Mutating a nanobody against a DSBA-like thioredoxin domain protein

The target was a DSBA-like thioredoxin domain-containing protein from Rhodopirellula sp., possibly a single domain of the full protein, and the binder was a 120-residue nanobody. All structures and outcomes here came from computational prediction and were never tested at the bench.

Target sequence: MSGSVAILYTDFVCPWCYIIEKELEPFITRDQLSIEYVYYPLHPETPDEGMTLNELFSGRNVDVEKAQQAIRLKAQTMGLKWTTRNHTYNSRNAQLLAKYLEGSEYHDAFRGQVFDAYFGRDKNISDPGLLSDIFLTLNIPGRNVRELLIDPDLNAILDADWNRCRSVGITGVPTLCYEDRYCVGAQNSDILRRLFDSGG

Starting nanobody: EVQLVESGGGLVQPGGSLRLSCTTSTSLFDILKIGWYRQAPGKQRELVASIFAQIGITYADSMKGRFTISRDNARNTVFLEMNNLTTEDTAVYYCNALVPASEGIYKSYWGQGTQVTVSS

Here is the predicted structure of the unmutated complex.
Amino acid sequence: MSGSVAILYTDFVCPWCYIIEKELEPFITRDQLSIEYVYYPLHPETPDEGMTLNELFSGRNVDVEKAQQAIRLKAQTMGLKWTTRNHTYNSRNAQLLAKYLEGSEYHDAFRGQVFDAYFGRDKNISDPGLLSDIFLTLNIPGRNVRELLIDPDLNAILDADWNRCRSVGITGVPTLCYEDRYCVGAQNSDILRRLFDSGG
Amino acid sequence: EVQLVESGGGLVQPGGSLRLSCTTSTSLFDILKIGWYRQAPGKQRELVASIFAQIGITYADSMKGRFTISRDNARNTVFLEMNNLTTEDTAVYYCNALVPASEGIYKSYWGQGTQVTVSS
């Protein structure tokens, strides 16, 4: 019961964000660390139908298949589901619904299901139908997903997250902030423990 | 404690130029991520440019081509050269540094800011 809140800048289409969410679980459950999630627009120009990873990384000196193999191996050693994927998708709709569910008992399970849908099953997480199916699977009551996605107040809440990323100077995810200290990029549990302990 | 001191702000006419300076006290200067941010009245603070020894230089899309960030390692100083200024560039400009605190962990420091006013 530290009383301190860590801030995680994150996006559902970021594979290292998928990894760090799993790495953070013991700190949340066993050490009662509170996380504030701030969503980052990693690939905000992605069309609703998605784009190939080769297109996304076009013009960069990146071997997409080799880079994904390293992350896949890491995910698998952590028990995370991983499927071969050729696409990325627009994550804004999933981010909107995650903001809607903040503070509810459904928040963590919803985020987990979105990550699993994309990384584990190669599903288009922009698709309102997919997102509705996640709501049904989790028995999330209340408002219709398609209605939420166009809600101007909810969109303003997410826009504030994107603006906050710019204001703080976040240029990549995951980024974890605790008591004005930052971990940027891939993390392991030793570095995370050091982050949470070195403040005190 | 790292100290960041901005200078070079002031009043300038549209089309004019200014050079902002950010000087730091730390011996770790060469490995810091140092950036310029600005905050216009009524707006959120935004990145203008940053320089990072391992990644290089980044510009916000709207500043590309008009602003140049550079560093002088001998004087522990980062510069922001601002050209073709318009009234939309009026803001307080802040220097920020991410300073290694331990392996994989950085601490963020902000300067006090310097006012840039572009007015005809």

The site lay toward the target's C-terminus. It comprised helical residues R166, S167, V168, I191, R194 and L195, strand residues R181, Y182, C183 and V184, and loop residues G169, T171, D180 and Q187. Numbering runs sequentially along each chain and follows no antibody scheme. Each mutant was made from the best design so far, called the parent, and compared with it. The starting nanobody had no reliable predicted position on the target.

1. With I105->T in CDR3, the nanobody ended up with worse predicted binding than the parent. Neither version docked convincingly, so no particular contact could be blamed. Threonine keeps isoleucine's beta branch but is smaller and carries a hydroxyl, which suggested that the position favored a nonpolar side chain. The mutation was dropped.

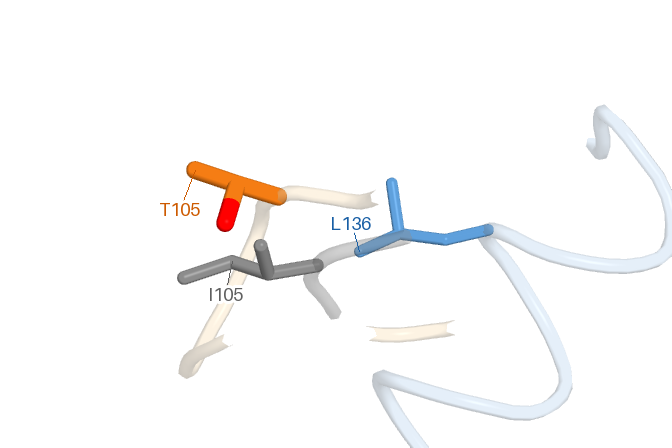
I105->T near target L136, with the old binder superposed on the new pose, the old side chain in gray, the new one in orange and the target in blue. Throughout, dashed lines are the polar contacts of just the one model drawn; the description keeps to bonds found in a majority of the models.

2. Predicted binding by the A53->N mutant resembled that of the parent. This CDR2 mutation replaced a methyl group with a polar amide, but the complex remained poorly defined and offered no contacts to interpret. The parent stayed as it was.

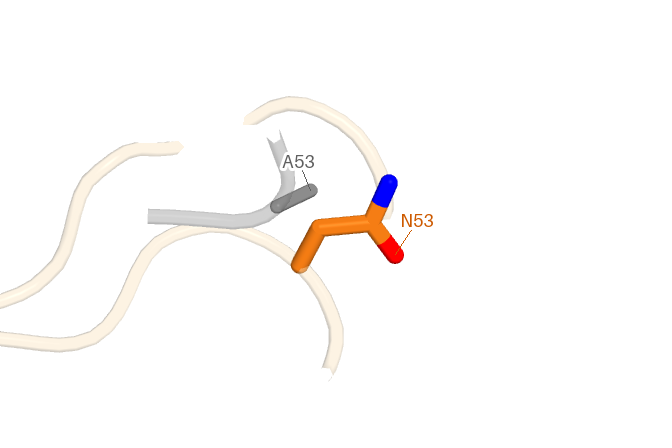
A53->N, with the old binder superposed on the new pose and no target residue close enough to draw.

3. Once G104->L + S108->R were made in CDR3, the modelled interaction was undermined. Leucine added bulk where glycine had left the loop free to turn, and arginine put a long cation in place of a small hydroxyl. Either could have been responsible, and there was no trustworthy pose to tell them apart. Neither was kept.

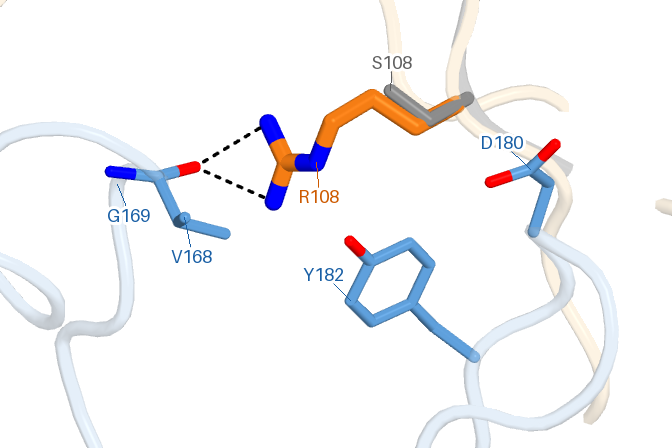
S108->R with target V168, G169, D180 and Y182.

4. In the prediction, S102->I + I105->N appeared to compromise binding. The pair made one CDR3 position larger and greasier and the other more polar, and the nanobody still did not settle on the target. The result echoed that of threonine at 105, although the isoleucine at 102 could also have contributed. Both were discarded.

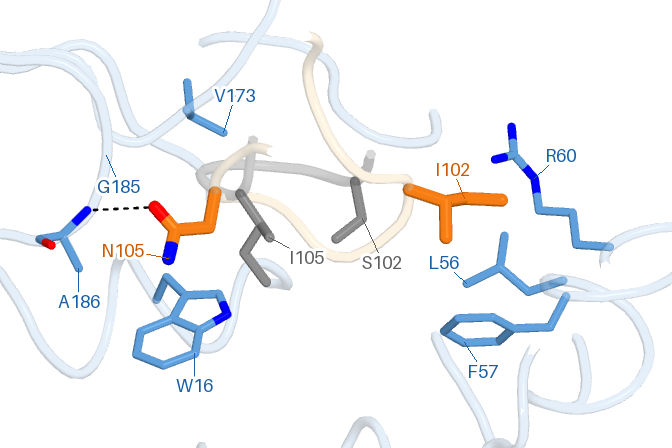
S102->I + I105->N with target W16, F57, R60 and V173 among the residues drawn, the old binder superposed on the new pose.

5. The G104->D + Y106->F mutant came out as affinity-reducing in the model. It introduced a charge at the CDR3 glycine and removed the hydroxyl from the nearby tyrosine. With the docking uncertain both before and after, contacts could not explain the loss, and the parent was retained.

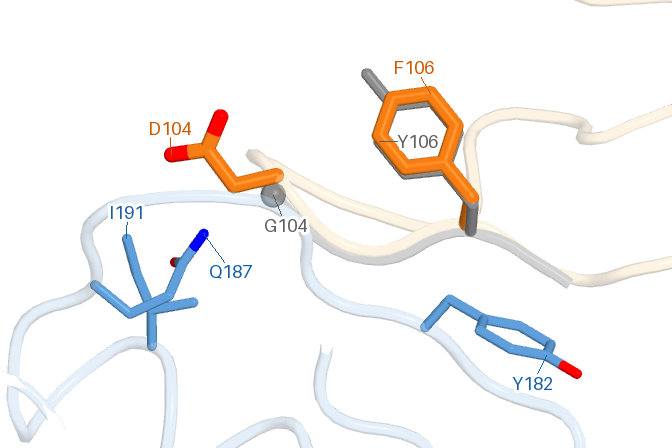
G104->D + Y106->F with target Y182, Q187 and I191.

6. Relative to the parent, K107->Q + S108->N seemed to leave predicted complex formation unaffected. Both CDR3 residues became neutral amides, removing a positive charge at 107. Since neither design had a dependable interface, this said little about what the two positions would need in a docked complex. The pair was not carried forward.

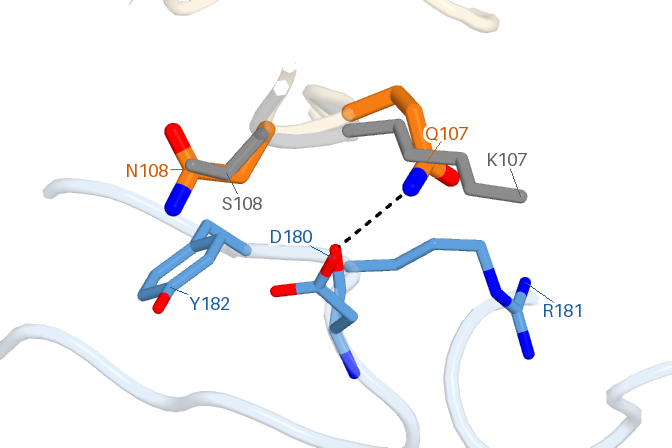
K107->Q + S108->N with target D180, R181 and Y182.

7. With E103->D + G104->A, the nanobody was predicted to bind about as well as before. These were conservative CDR3 mutations, shortening an acid and adding a methyl, and the pose stayed unresolved. Unlike the leucine and aspartate mutants at 104, this one carried no evident cost, hinting that a small side chain was tolerated there. The parent again stood.

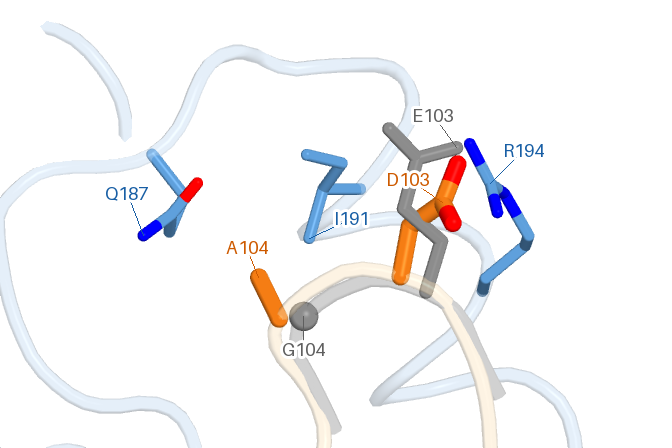
E103->D + G104->A with target Q187, I191 and R194.

8. Predicted binding by the S108->M mutant surpassed that of the parent. The nanobody now had a credible pose, with this CDR3 methionine lying against Y182 on the target's strand. A flexible, nonpolar thioether suits the face of an aromatic ring, and that contact may have helped the loop settle, though it did not show that methionine was the only way to do so. This mutant became the parent.

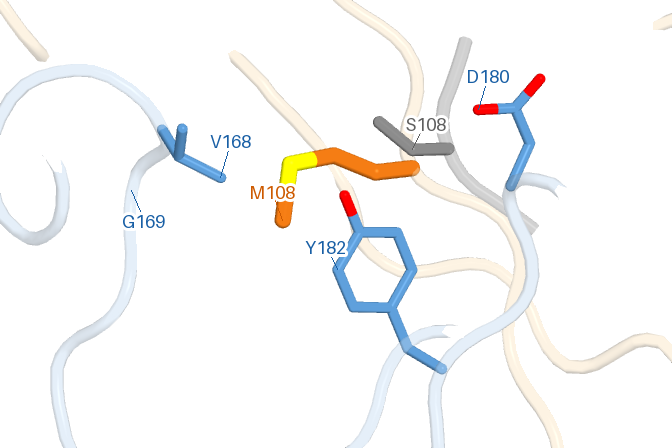
S108->M with target V168, G169, D180 and Y182.

9. Once F29->Y + G56->D were made, the modelled interaction was greatly strengthened. Neither position, 29 in CDR1 or 56 in CDR2, touched the target consistently before or after. The visible difference was at nanobody K33, which gave up a hydrogen bond to target T171 and made one to the backbone of G169. The mutations may have acted indirectly through loop shape, but the contacts did not account for so large a gain, and neither could be credited alone. Both were kept.

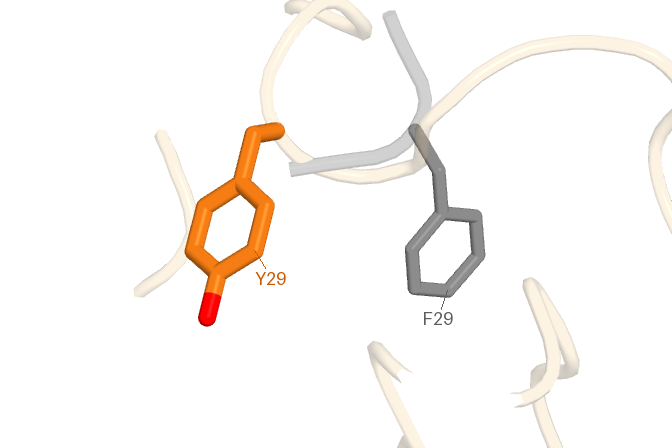
F29->Y, with the old binder superposed on the new pose and no target residue within drawing range.

10. In the prediction, A101->E + I105->N appeared to compromise binding severely. In the parent's CDR3, A101 had just grazed target R181, while I105 had nestled against R181, R194 and L195. The mutant no longer docked reliably. Leucine and the aliphatic stems of two arginines make a largely nonpolar seat, which an asparagine would probably fill poorly. A glutamate near R181 might look attractive on charge alone, but it did not rescue the pair and may have added to the damage. Both were rejected.

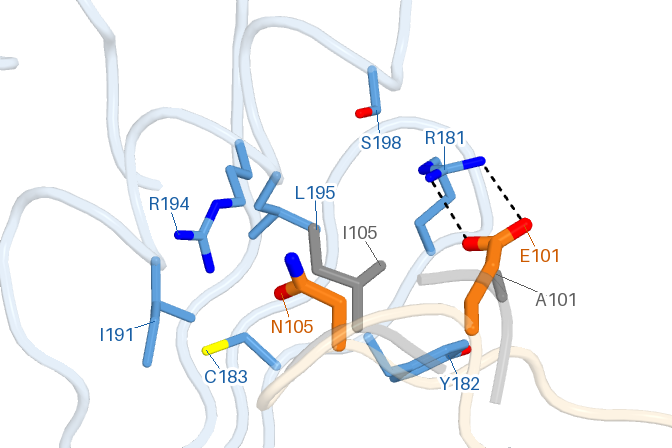
A101->E + I105->N with target R181, R194, L195 and their neighbors.

11. The I105->V + M108->S mutant came out as affinity-enhancing in the model. Valine kept the contacts with target R181, R194 and L195. The restored serine still lay against Y182 and now made a main-chain hydrogen bond with D180, so methionine was not required in this background. The framework shifted as well. Nanobody Y37 moved its packing and hydrogen bond from target G169 to V168, and the bond to the S167 backbone passed from nanobody R45 to the main chain of L47. The smaller side chains may together have let the nanobody seat more closely. This mutant became the parent.

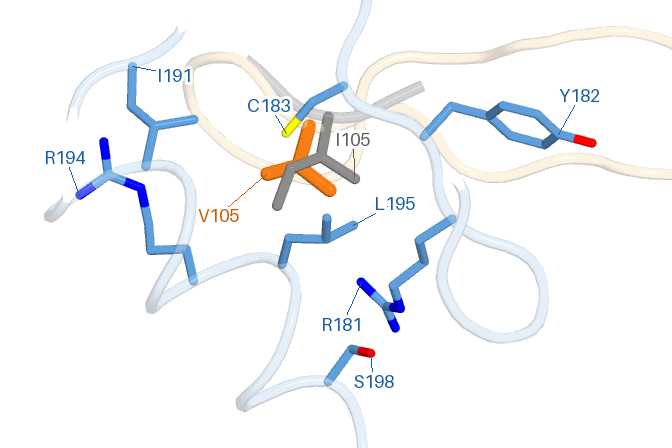
I105->V with target R181, R194, L195 and the surrounding residues.

12. Relative to the parent, G104->W + V105->K + S108->H seemed to strongly disfavor predicted complex formation. G104 had lightly brushed target Y182, C183, Q187 and I191, V105 had occupied the nonpolar seat, and S108 had met D180 and Y182. The mutant had no dependable pose. Tryptophan probably lacked room, lysine would have brought a positive charge beside two arginines, and histidine may have disturbed the backbone pairing. Their separate costs were unknown, and none was kept.

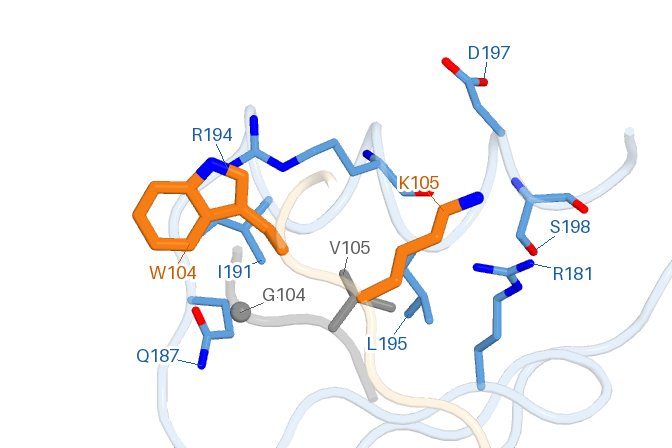
G104->W + V105->K with target R181, Q187, I191, R194 and L195 among the residues drawn, the mutant superposed on the earlier design's pose.

13. With F52->L + Y106->F, the nanobody ended up with far worse predicted binding. F52 in CDR2 had rested on target V184. Leucine made no lasting contact, and L32 in CDR1 lost its hold on V184 too. Phenylalanine at 106 kept the main-chain hydrogen bond with target Y182. The contacts therefore pointed to the loss of a small hydrophobic cluster around V184, but Y106->F had also been part of an earlier unfavorable pair, so the hydroxyl could have mattered. The parent was retained.

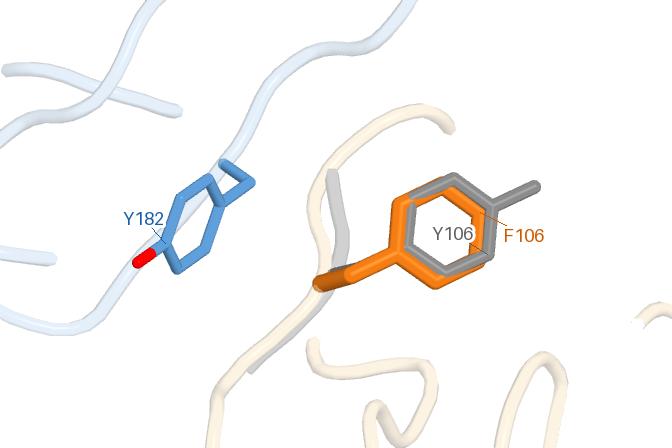
Y106->F with target Y182.

14. Predicted binding by the V99->A + A101->L + S102->A mutant surpassed that of the parent. Within CDR3, position 99 made no consistent contact either way, and 102 still only skimmed target R194. Leucine at 101, however, packed against R181, which alanine had scarcely reached, and nanobody K107 no longer sat close to the like charge of that arginine. Covering the arginine's stem and easing the repulsion were plausible reasons for the gain, although no mutation was tested alone. All three were carried forward.

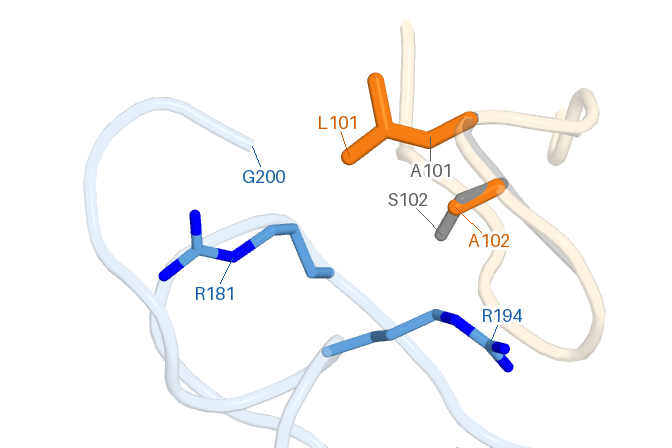
A101->L + S102->A with target R181, R194 and G200.

15. Once A102->L + Y106->G were made, the modelled interaction was badly undermined. A102 had sat at the edge of target R194, and Y106 had paired its backbone with Y182, but the mutant could not be placed with confidence. Glycine can make the same main-chain bond, yet its flexibility and the missing ring may have loosened this stretch of CDR3. Leucine may also have been too bulky at 102, where isoleucine had featured in another unfavorable pair. Both were dropped.

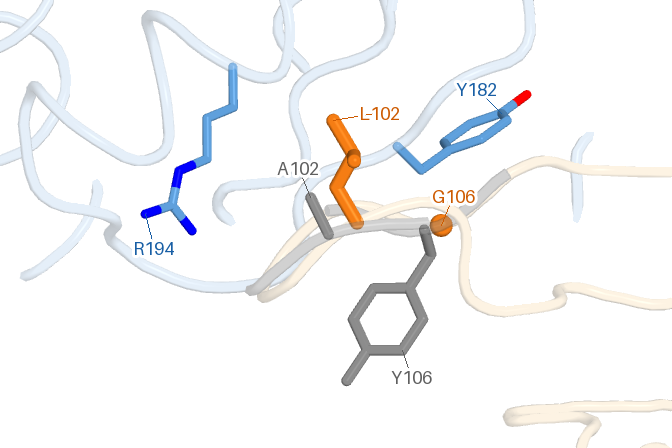
A102->L + Y106->G with target R194 and Y182.

The best design was mutant 14, which had a confidently predicted interface and was expected to bind far better than the starting nanobody. It carried F29->Y + G56->D + V99->A + A101->L + S102->A + I105->V, with position 108 back at its original serine.

Final nanobody: EVQLVESGGGLVQPGGSLRLSCTTSTSLYDILKIGWYRQAPGKQRELVASIFAQIDITYADSMKGRFTISRDNARNTVFLEMNNLTTEDTAVYYCNALAPLAEGVYKSYWGQGTQVTVSS

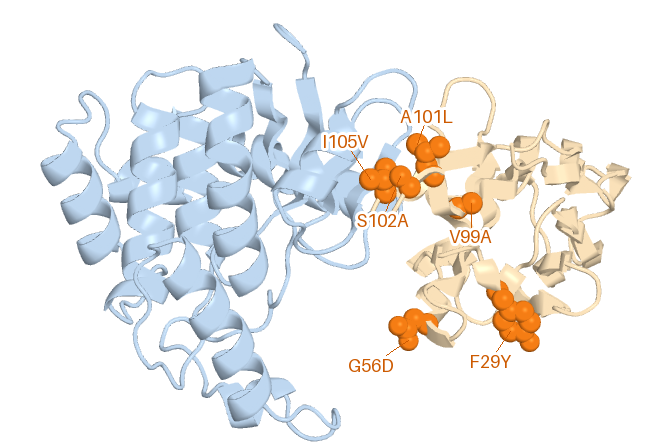
The whole final complex, with the target in pale blue, the nanobody in pale orange and the side chains that differ from the start as orange spheres.

For this target, the predictions favored a CDR3 that paired its backbone with the strand region, Y106 with target Y182 and S108 with target D180, while nanobody L98 and S108 packed on Y182. They favored aliphatic side chains against the target's arginines, with L101 on R181 and V105 among R181, R194 and L195. Complementary charges flanked this core, nanobody E103 forming a salt bridge with R194 and K107 another with D180, though neither was shown to be essential.

Outside CDR3, the favored arrangement had nanobody L32 and F52 covering target V184 and T58 resting on T171. K33, Y37 and L47 hydrogen-bonded to the target backbone at G169, V168 and S167, respectively. Y29 and D56 were worth keeping as a pair despite making no steady contact.

The predictions argued against polar or charged residues at 105, bulky ones at 102 and 104, an acid at 101 or 104, and replacing F52 or Y106. Of these warnings, only the one against a polar residue at 105 rested on a single mutation, and the others were inferred from combined mutants.